Target, a DUF722 domain-containing protein from Lactococcus (possibly one domain of it): MADKLDRLIKDYVTGNLDKQIQSRINTITFKIKYKSKPDNLGIRTAYKGGSEQESALLIQEKLDKALDEDEELNTLLSNKREFDRWWPSEDELVKKALSIYYKKKWTWNGVALDIGTDRSTIFRRLDELKSRLSPYIIW

Starting design, a 64-residue minibinder: SPDLPEFPYSERERRFLFSVVVRNAGGLSPAEREALAEKFEGMTDDEIREAVREARAAAERRAQ

The two are predicted to dock like this:
């Protein structure tokens, strides 16, 4: 079975980590804009001048605070940042292997054949990668 | 290039990572937490990353 770090590497390589971040932002945004309104008519009826701008500013401030404080979102962003530090400097063989395996869903035998190396070289390099990343990932 | 994730940690990120360190430290007194907060304010981004790693490693040892 894949461990948690394997899952996170897959999510990063496939772009699913970016999707998870956006999904969490969307969830928080929905909660602030649609579920936590002070009352359905109160803001508009309470503002004698009909100030949609003042209501929007208050909602935006609540949203900014909610995003800043959300532990799940901040964990995803922190882990994304660790991967973004790593990926540009990573060996092209490792990048290609991960891309083929996770995006094309080939077997490791197929990946090794395509890259022109053996599976043991790929697994050793992946194990080295995990050792470098794991200490900095927030679980 | 400004598109790379080499920008300094934001204030939000620093506060989040401080909270991770505190959670993994295992019961700091108020005075210890304040001292750590002051130390944390003076850290570079790399020092913060290392503080997180060290706090998590220490927590793992205690859970042993």
């Amino acid at each position: 079975m894949a461990d948690k770090l394997d899952r996170l590497i897959k999510d990063y390589v496939t772009g699913n980590l970016d999707k998870q971040i956006q999904s969490r932002i969307n969830t928080i945004t929905f909660k602030i804009k649609y579920k936590s309104k002070p009352d359905n008519l109160g803001i508009r009826t309470a503002y004698k001048g009909g100030s949609e701008q003042e209501s929007a500013l208050l909602i935006q401030e609540k949203l900014d605070k909610a995003l800043d404080e959300d532990e799940e979102l901040n964990t995803l962003l922190s882990n994304k940042r660790e991967f973004d530090r790593w990926w540009p400097s990573e060996d092209e063989l490792v990048k290609k292997a991960l891309s083929i395996y996770y995006k094309k869903k080939w077997t490791w035998n197929g990946v090794a054949l395509d890259i022109g190396t053996d599976r043991s070289t790929i697994f050793r390099r992946l194990d080295e990668l995990k050792s470098r990343l794991s200490p900095y990932i927030i679980w | 290039s400004p598109d790379l994730p080499e920008f300094p940690y934001s204030e939000r990120e620093r506060r989040f990572l401080f909270s991770v360190v505190v959670r993994n430290a295992g019961g700091l007194s108020p005075a210890e937490r304040e001292a750590l907060a002051e130390k944390f304010e003076g850290m570079t981004d790399d020092e913060i990353r290392e503080a997180v790693r060290e706090a998590r490693a220490a927590a793992e040892r205690r859970a042993q």

The site spans the target's helical stretch from D68 to R85 and its C-terminal end. The binder meets it with helices 1 and 3 and an N-terminal loop. All structures and outcomes here are computed, and none has been measured. Substitutions always refer to the binder.

Q: Helix 1's L17 grazes target S78 and I138, and helix 3's R53 rests against target P135 and Y136. What does L17V+R53K do?

A: It ranks worse than the starting design, which remains the current lead. The variant has no reliable placement on the target, so contacts cannot show which substitution is responsible.

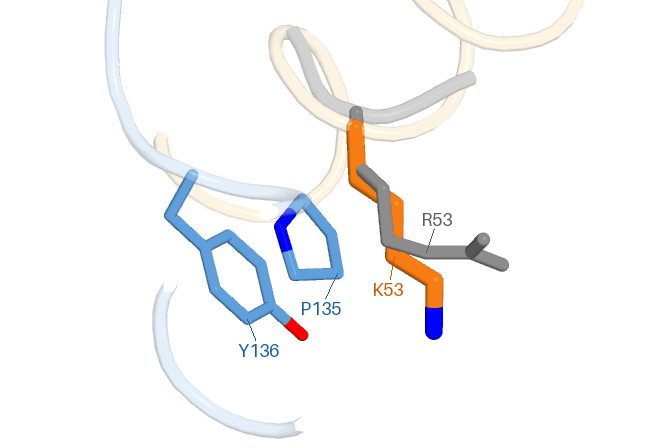
R53K beside target P135 and Y136, with the old side chain gray, the new one orange and target residues blue. Throughout, dashed lines are the polar contacts of just the one model drawn; a bond that most other predictions lack is treated as absent in the text.

Q: F16, in helix 1, lies against target N74, T75 and I138. How does F16L fare?

A: It scores far below the current lead, and its binding pose is uncertain. Leucine is still hydrophobic but probably cannot cover this patch as a broad ring does.

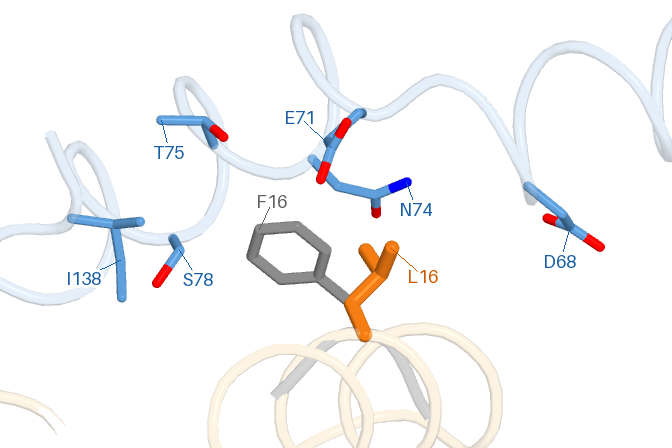
F16L with target N74, T75 and I138.

Q: Helix 1's E13 forms a salt bridge with target R81. What happens with E13D?

A: The modelled interaction gets much weaker, with no dependable pose. The charge is unchanged, so the likely problem is reach: aspartate is one carbon shorter.

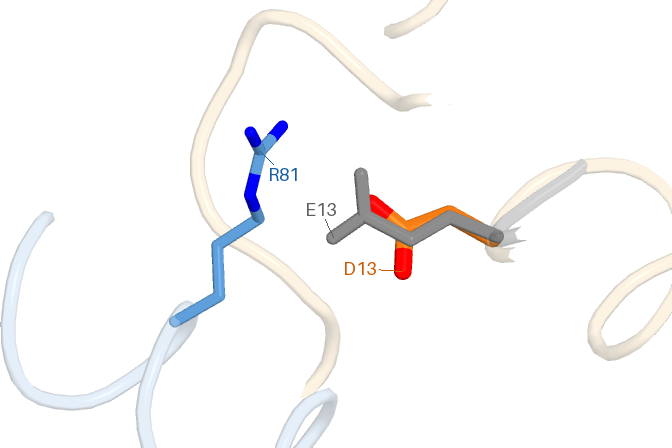
E13D with target R81.

Q: Loop residue P8 brushes target R81, and helix 3's E50 brushes target Y136. What about P8W+E50Y?

A: The pair is expected to hurt. Neither new ring finds a lasting contact, although binder R53 gains a hydrogen bond to target Y136. Either substitution could carry the cost.

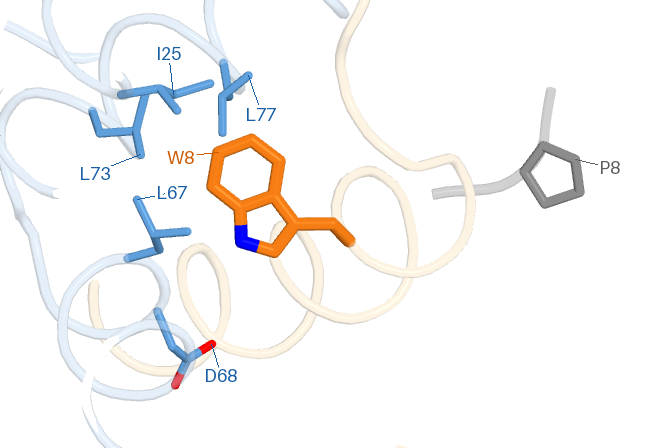
P8W with target L67, D68, L73 and L77.

Q: How does F16K compare, replacing the ring that covers target N74, T75 and I138?

A: It ranks far worse, and no trustworthy pose emerges. A flexible, charged chain falls short just as leucine does, suggesting that the patch favors a wide nonpolar face.

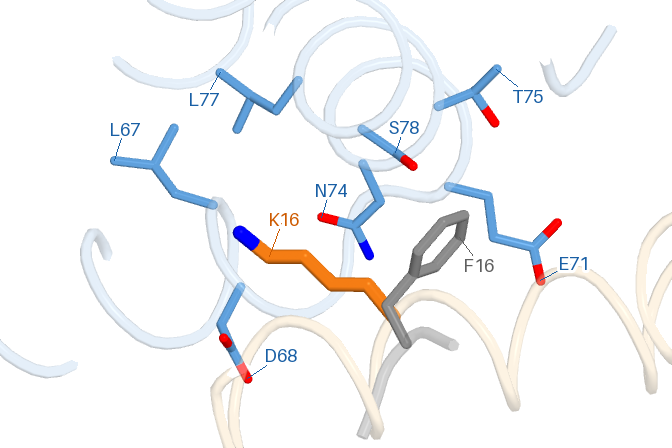
F16K with target E71, N74, T75 and S78.

Q: Loop residue Y9 leans on target R81. Helix 3's R49 pairs with target E82 and touches target Y136 and the like-charged R85. What follows from Y9E+R49V?

A: The variant scores far below the current lead and cannot be placed with confidence. A ring against arginine and a salt bridge are given up together, and either loss might matter.

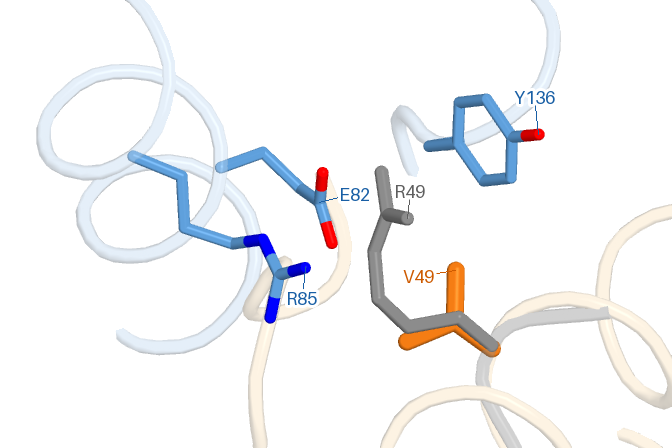
R49V with target E82, R85 and Y136.

Q: D3, in the N-terminal loop, has no consistent target contact. What is the effect of D3T?

A: It is expected to help, and this design becomes the current lead. T3 only skims target P88, while binder F16 gains contact with target S78 and binder R49 nestles against target E82. Removing a negative charge near target D84 may contribute, but the contacts give no clear explanation.

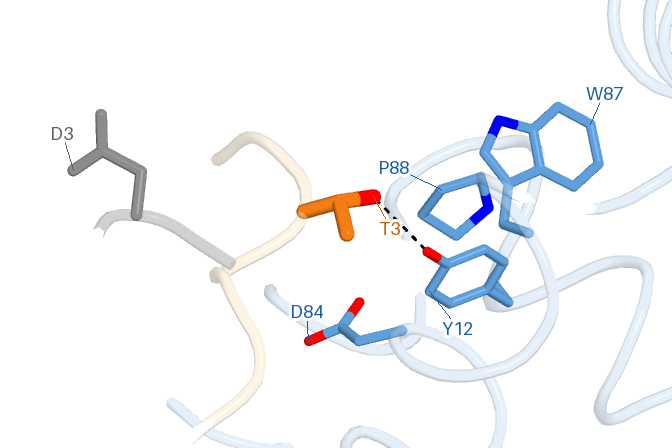
D3T with target D84, W87 and P88.

Q: Next in the loop, L4 lightly touches target D84. How does L4P do?

A: It ranks about level with the current lead and is set aside. P4 makes no persistent contact, and the leucine apparently contributed little.

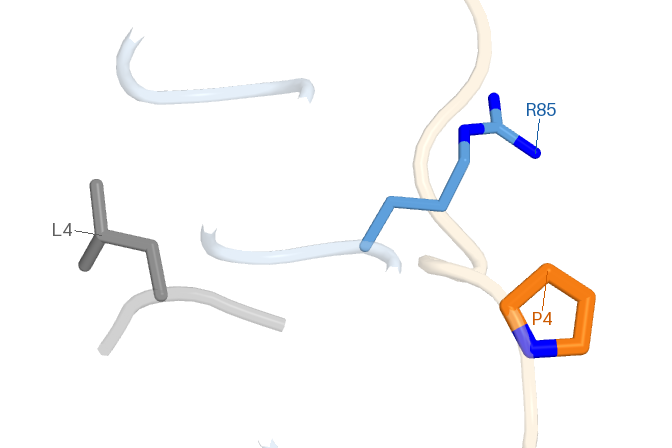
L4P with target R85.

Q: Helix 1's N24 has no stable contact with the target. What does N24Y bring?

A: The modelled interaction gets much stronger, and the substitution joins D3T in the current lead. Y24 hydrogen-bonds to the backbone of target W139, as binder R23 now does. Binder F16 gains contact with target E71 and binder V52 with target I138, while binder R56 loses a hydrogen bond to target P135's backbone. Tyrosine probably spans a gap that asparagine cannot, securing the target's tail.

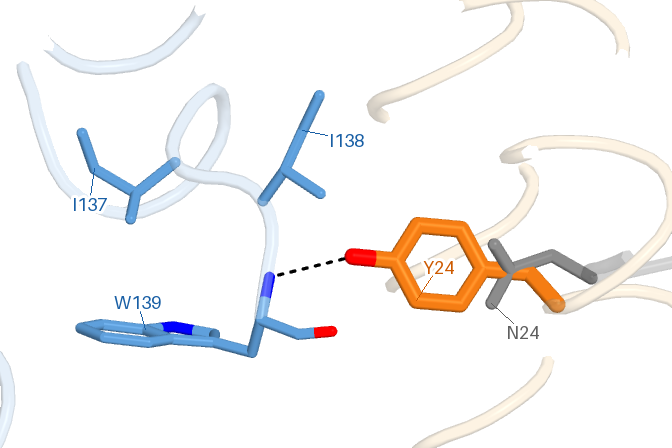
N24Y with target I137, I138 and W139.

Q: Loop residue P5 also lacks a regular target contact. What comes of P5K?

A: The score is essentially unchanged, and the current lead stays. K5 finds no steady partner either, and binder V52 loses touch with target I138.

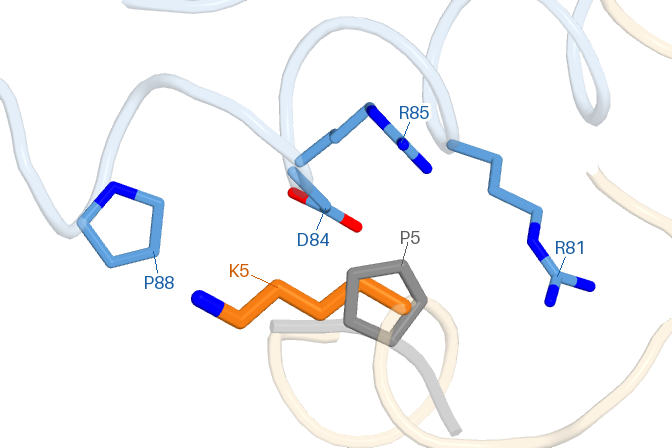
P5K with target R81, D84, R85 and P88.

Q: In the current lead, neither L4 nor P5 holds on to the target. What does L4P+P5K do?

A: It scores above the current lead and replaces it. P4 settles against target W86, and K5 lies along target R85, forming a hydrogen bond between their backbones. Binder P2 reaches target S89, E90 and R132, though binder V52 leaves target I138.

Neither substitution helped alone, although L4P was tried before N24Y arrived. Shifting the proline plausibly reshapes the loop while giving position 5 a backbone NH, which proline lacks.

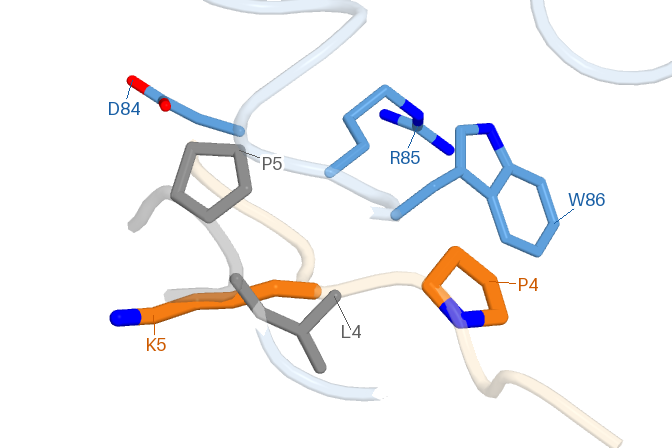
L4P+P5K with target D84, R85 and W86.

Q: Helix 1's V20 sits against target I138, and E50 now touches and hydrogen-bonds to target Y136. How does V20L+E50V fare?

A: It ranks far worse. L20 still meets target I138, but V50 loses target Y136, which hydrogen-bonds to binder R53 instead. Binder R23 and Y24 both release target W139, and binder F16 leaves target E71. The larger leucine may displace the tail, or the glutamate may be missed; this trial cannot separate the two.

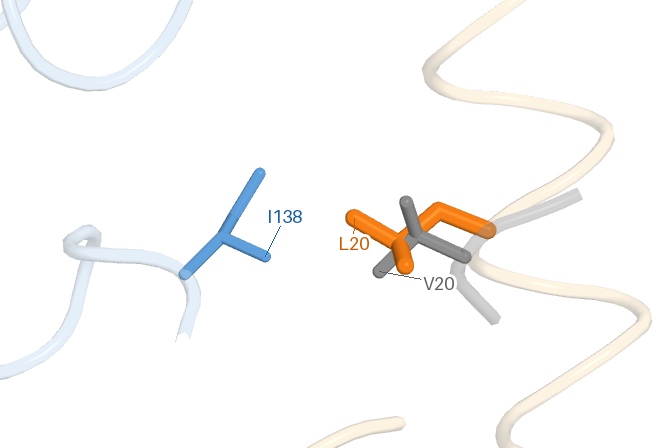
V20L with target I138.

Q: F16 now covers target E71, N74, T75 and I138, and Y24 bonds to target W139's backbone. What about F16L+Y24M?

A: The modelled interaction becomes far weaker. L16 retains only target N74, M24 just grazes target I138, and binder R23 loses its bond to target W139. The shrunken contact fits the earlier F16L result, though methionine's lack of a hydroxyl may add to the cost.

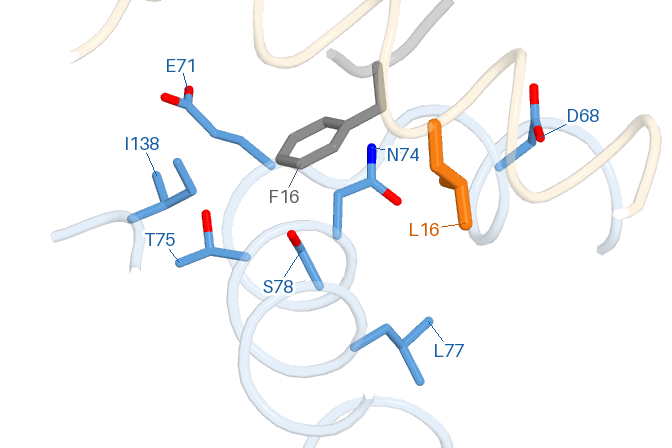
F16L with target E71, N74, T75 and I138.

Q: L17 makes only glancing contact with target S78 and I138. What happens with L17R?

A: It scores about the same and is not kept. R17 hydrogen-bonds to target S78 but brings its positive charge close to target R81, and these effects may cancel. Small gains elsewhere, including binder F16 touching target S78, do not shift the ranking.

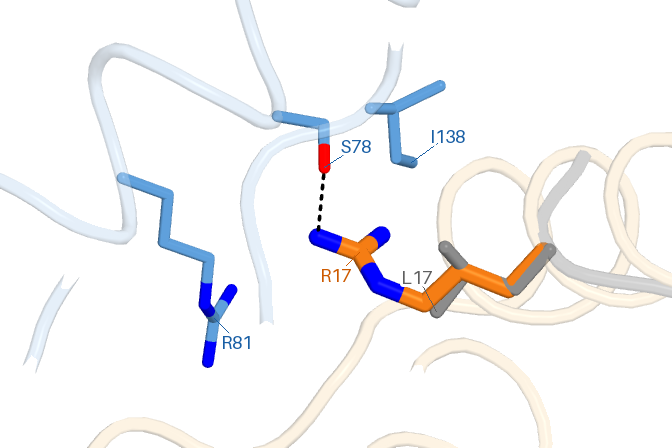
L17R with target S78, R81 and I138.

Q: Helix 1's R12 lies against target D68 and forms a salt bridge with it. What is the effect of R12K?

A: The predicted interaction holds steady, and the current lead stays. K12 keeps both the contact and the salt bridge, so either long, positive side chain seems to serve.

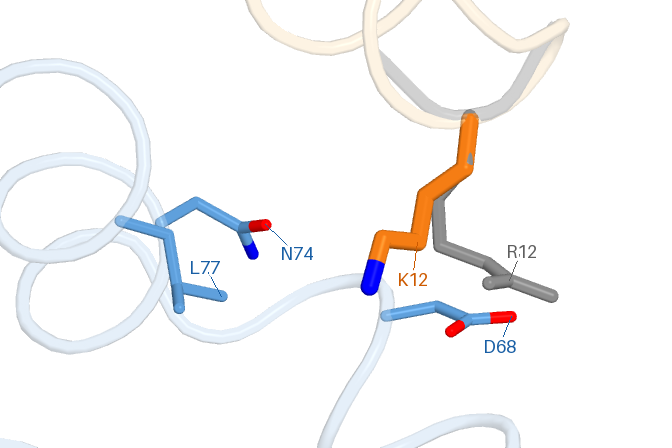
R12K with target D68, N74 and L77.

Q: R53 still rests against target P135 and Y136. How does R53A compare?

A: It ranks about the same and is not carried forward. Alanine touches both residues too, suggesting that the useful contact lies near the binder's backbone and needs no charged tip.

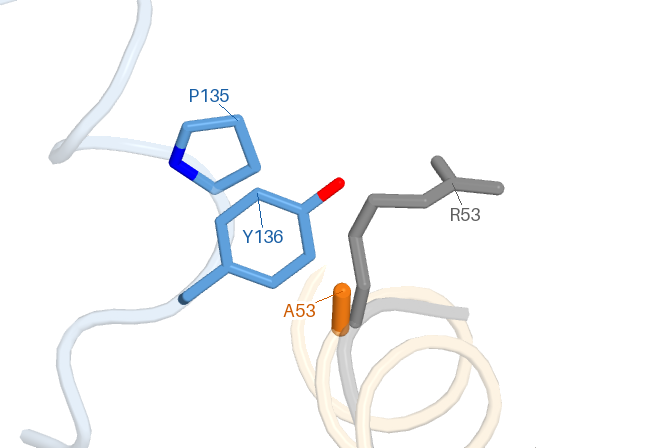
R53A with target P135 and Y136.

Q: Y24 bonds to target W139's backbone, while R49 pairs with target E82 and touches target R85 and Y136. What does Y24F+R49Y do?

A: It is expected to hurt badly. F24, lacking the hydroxyl, has no lasting contact. Y49 touches all three of the arginine's partners and hydrogen-bonds to target E82 and R85, but the salt bridge is gone. Despite a few gains elsewhere, binder R23, E50 and F16 lose links to target W139, Y136 and E71, respectively. A loosened tail is a plausible cause, though neither substitution is tested alone.

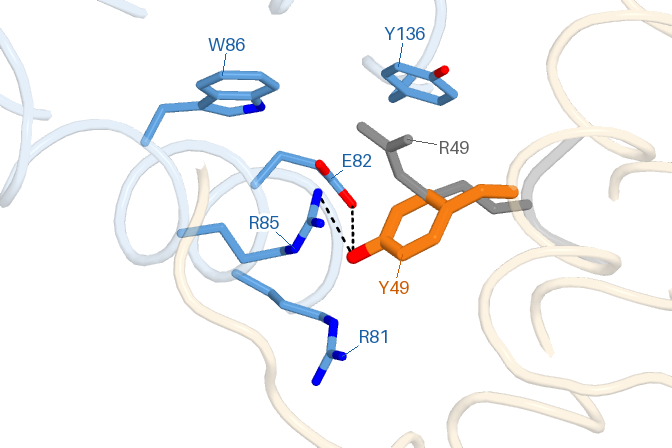
R49Y with target E82, R85 and Y136.

The best design overall carries D3T+L4P+P5K+N24Y. It ranks far better than the start and has a confidently predicted interface.

Final design: SPTPKEFPYSERERRFLFSVVVRYAGGLSPAEREALAEKFEGMTDDEIREAVREARAAAERRAQ

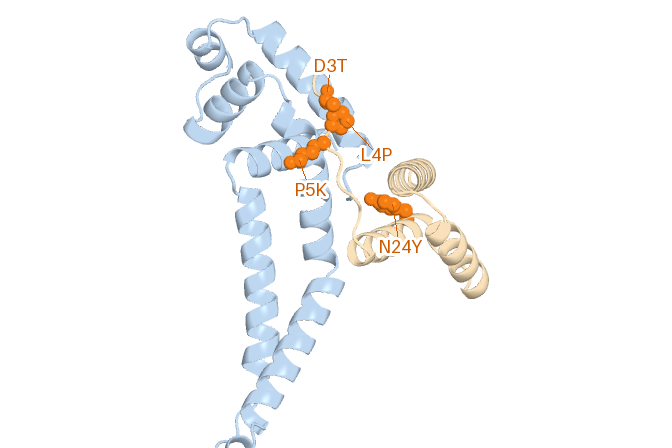
The final complex, with the target pale blue, the binder pale orange and side chains that differ from the start as orange spheres.

Q: What does this target want from a binder?

A: The predictions favor a broad aromatic ring at binder position 16, against target N74, T75 and I138, and a full-length glutamate at 13 to reach target R81. They favor tyrosine at 24, which joins binder R23 in holding target W139's backbone. They also favor threonine over aspartate at 3, and P4 with K5 to lay the loop along target R85 and W86. Position 12 accepts arginine or lysine opposite target D68, while 17 tolerates arginine and 53 tolerates alanine.

The predictions argue against leucine or lysine at 16 and aspartate at 13. Binder Y9, V20, R49 and E50 are sensible to keep, as is the hydroxyl of Y24, though the evidence against replacing them comes only from paired substitutions.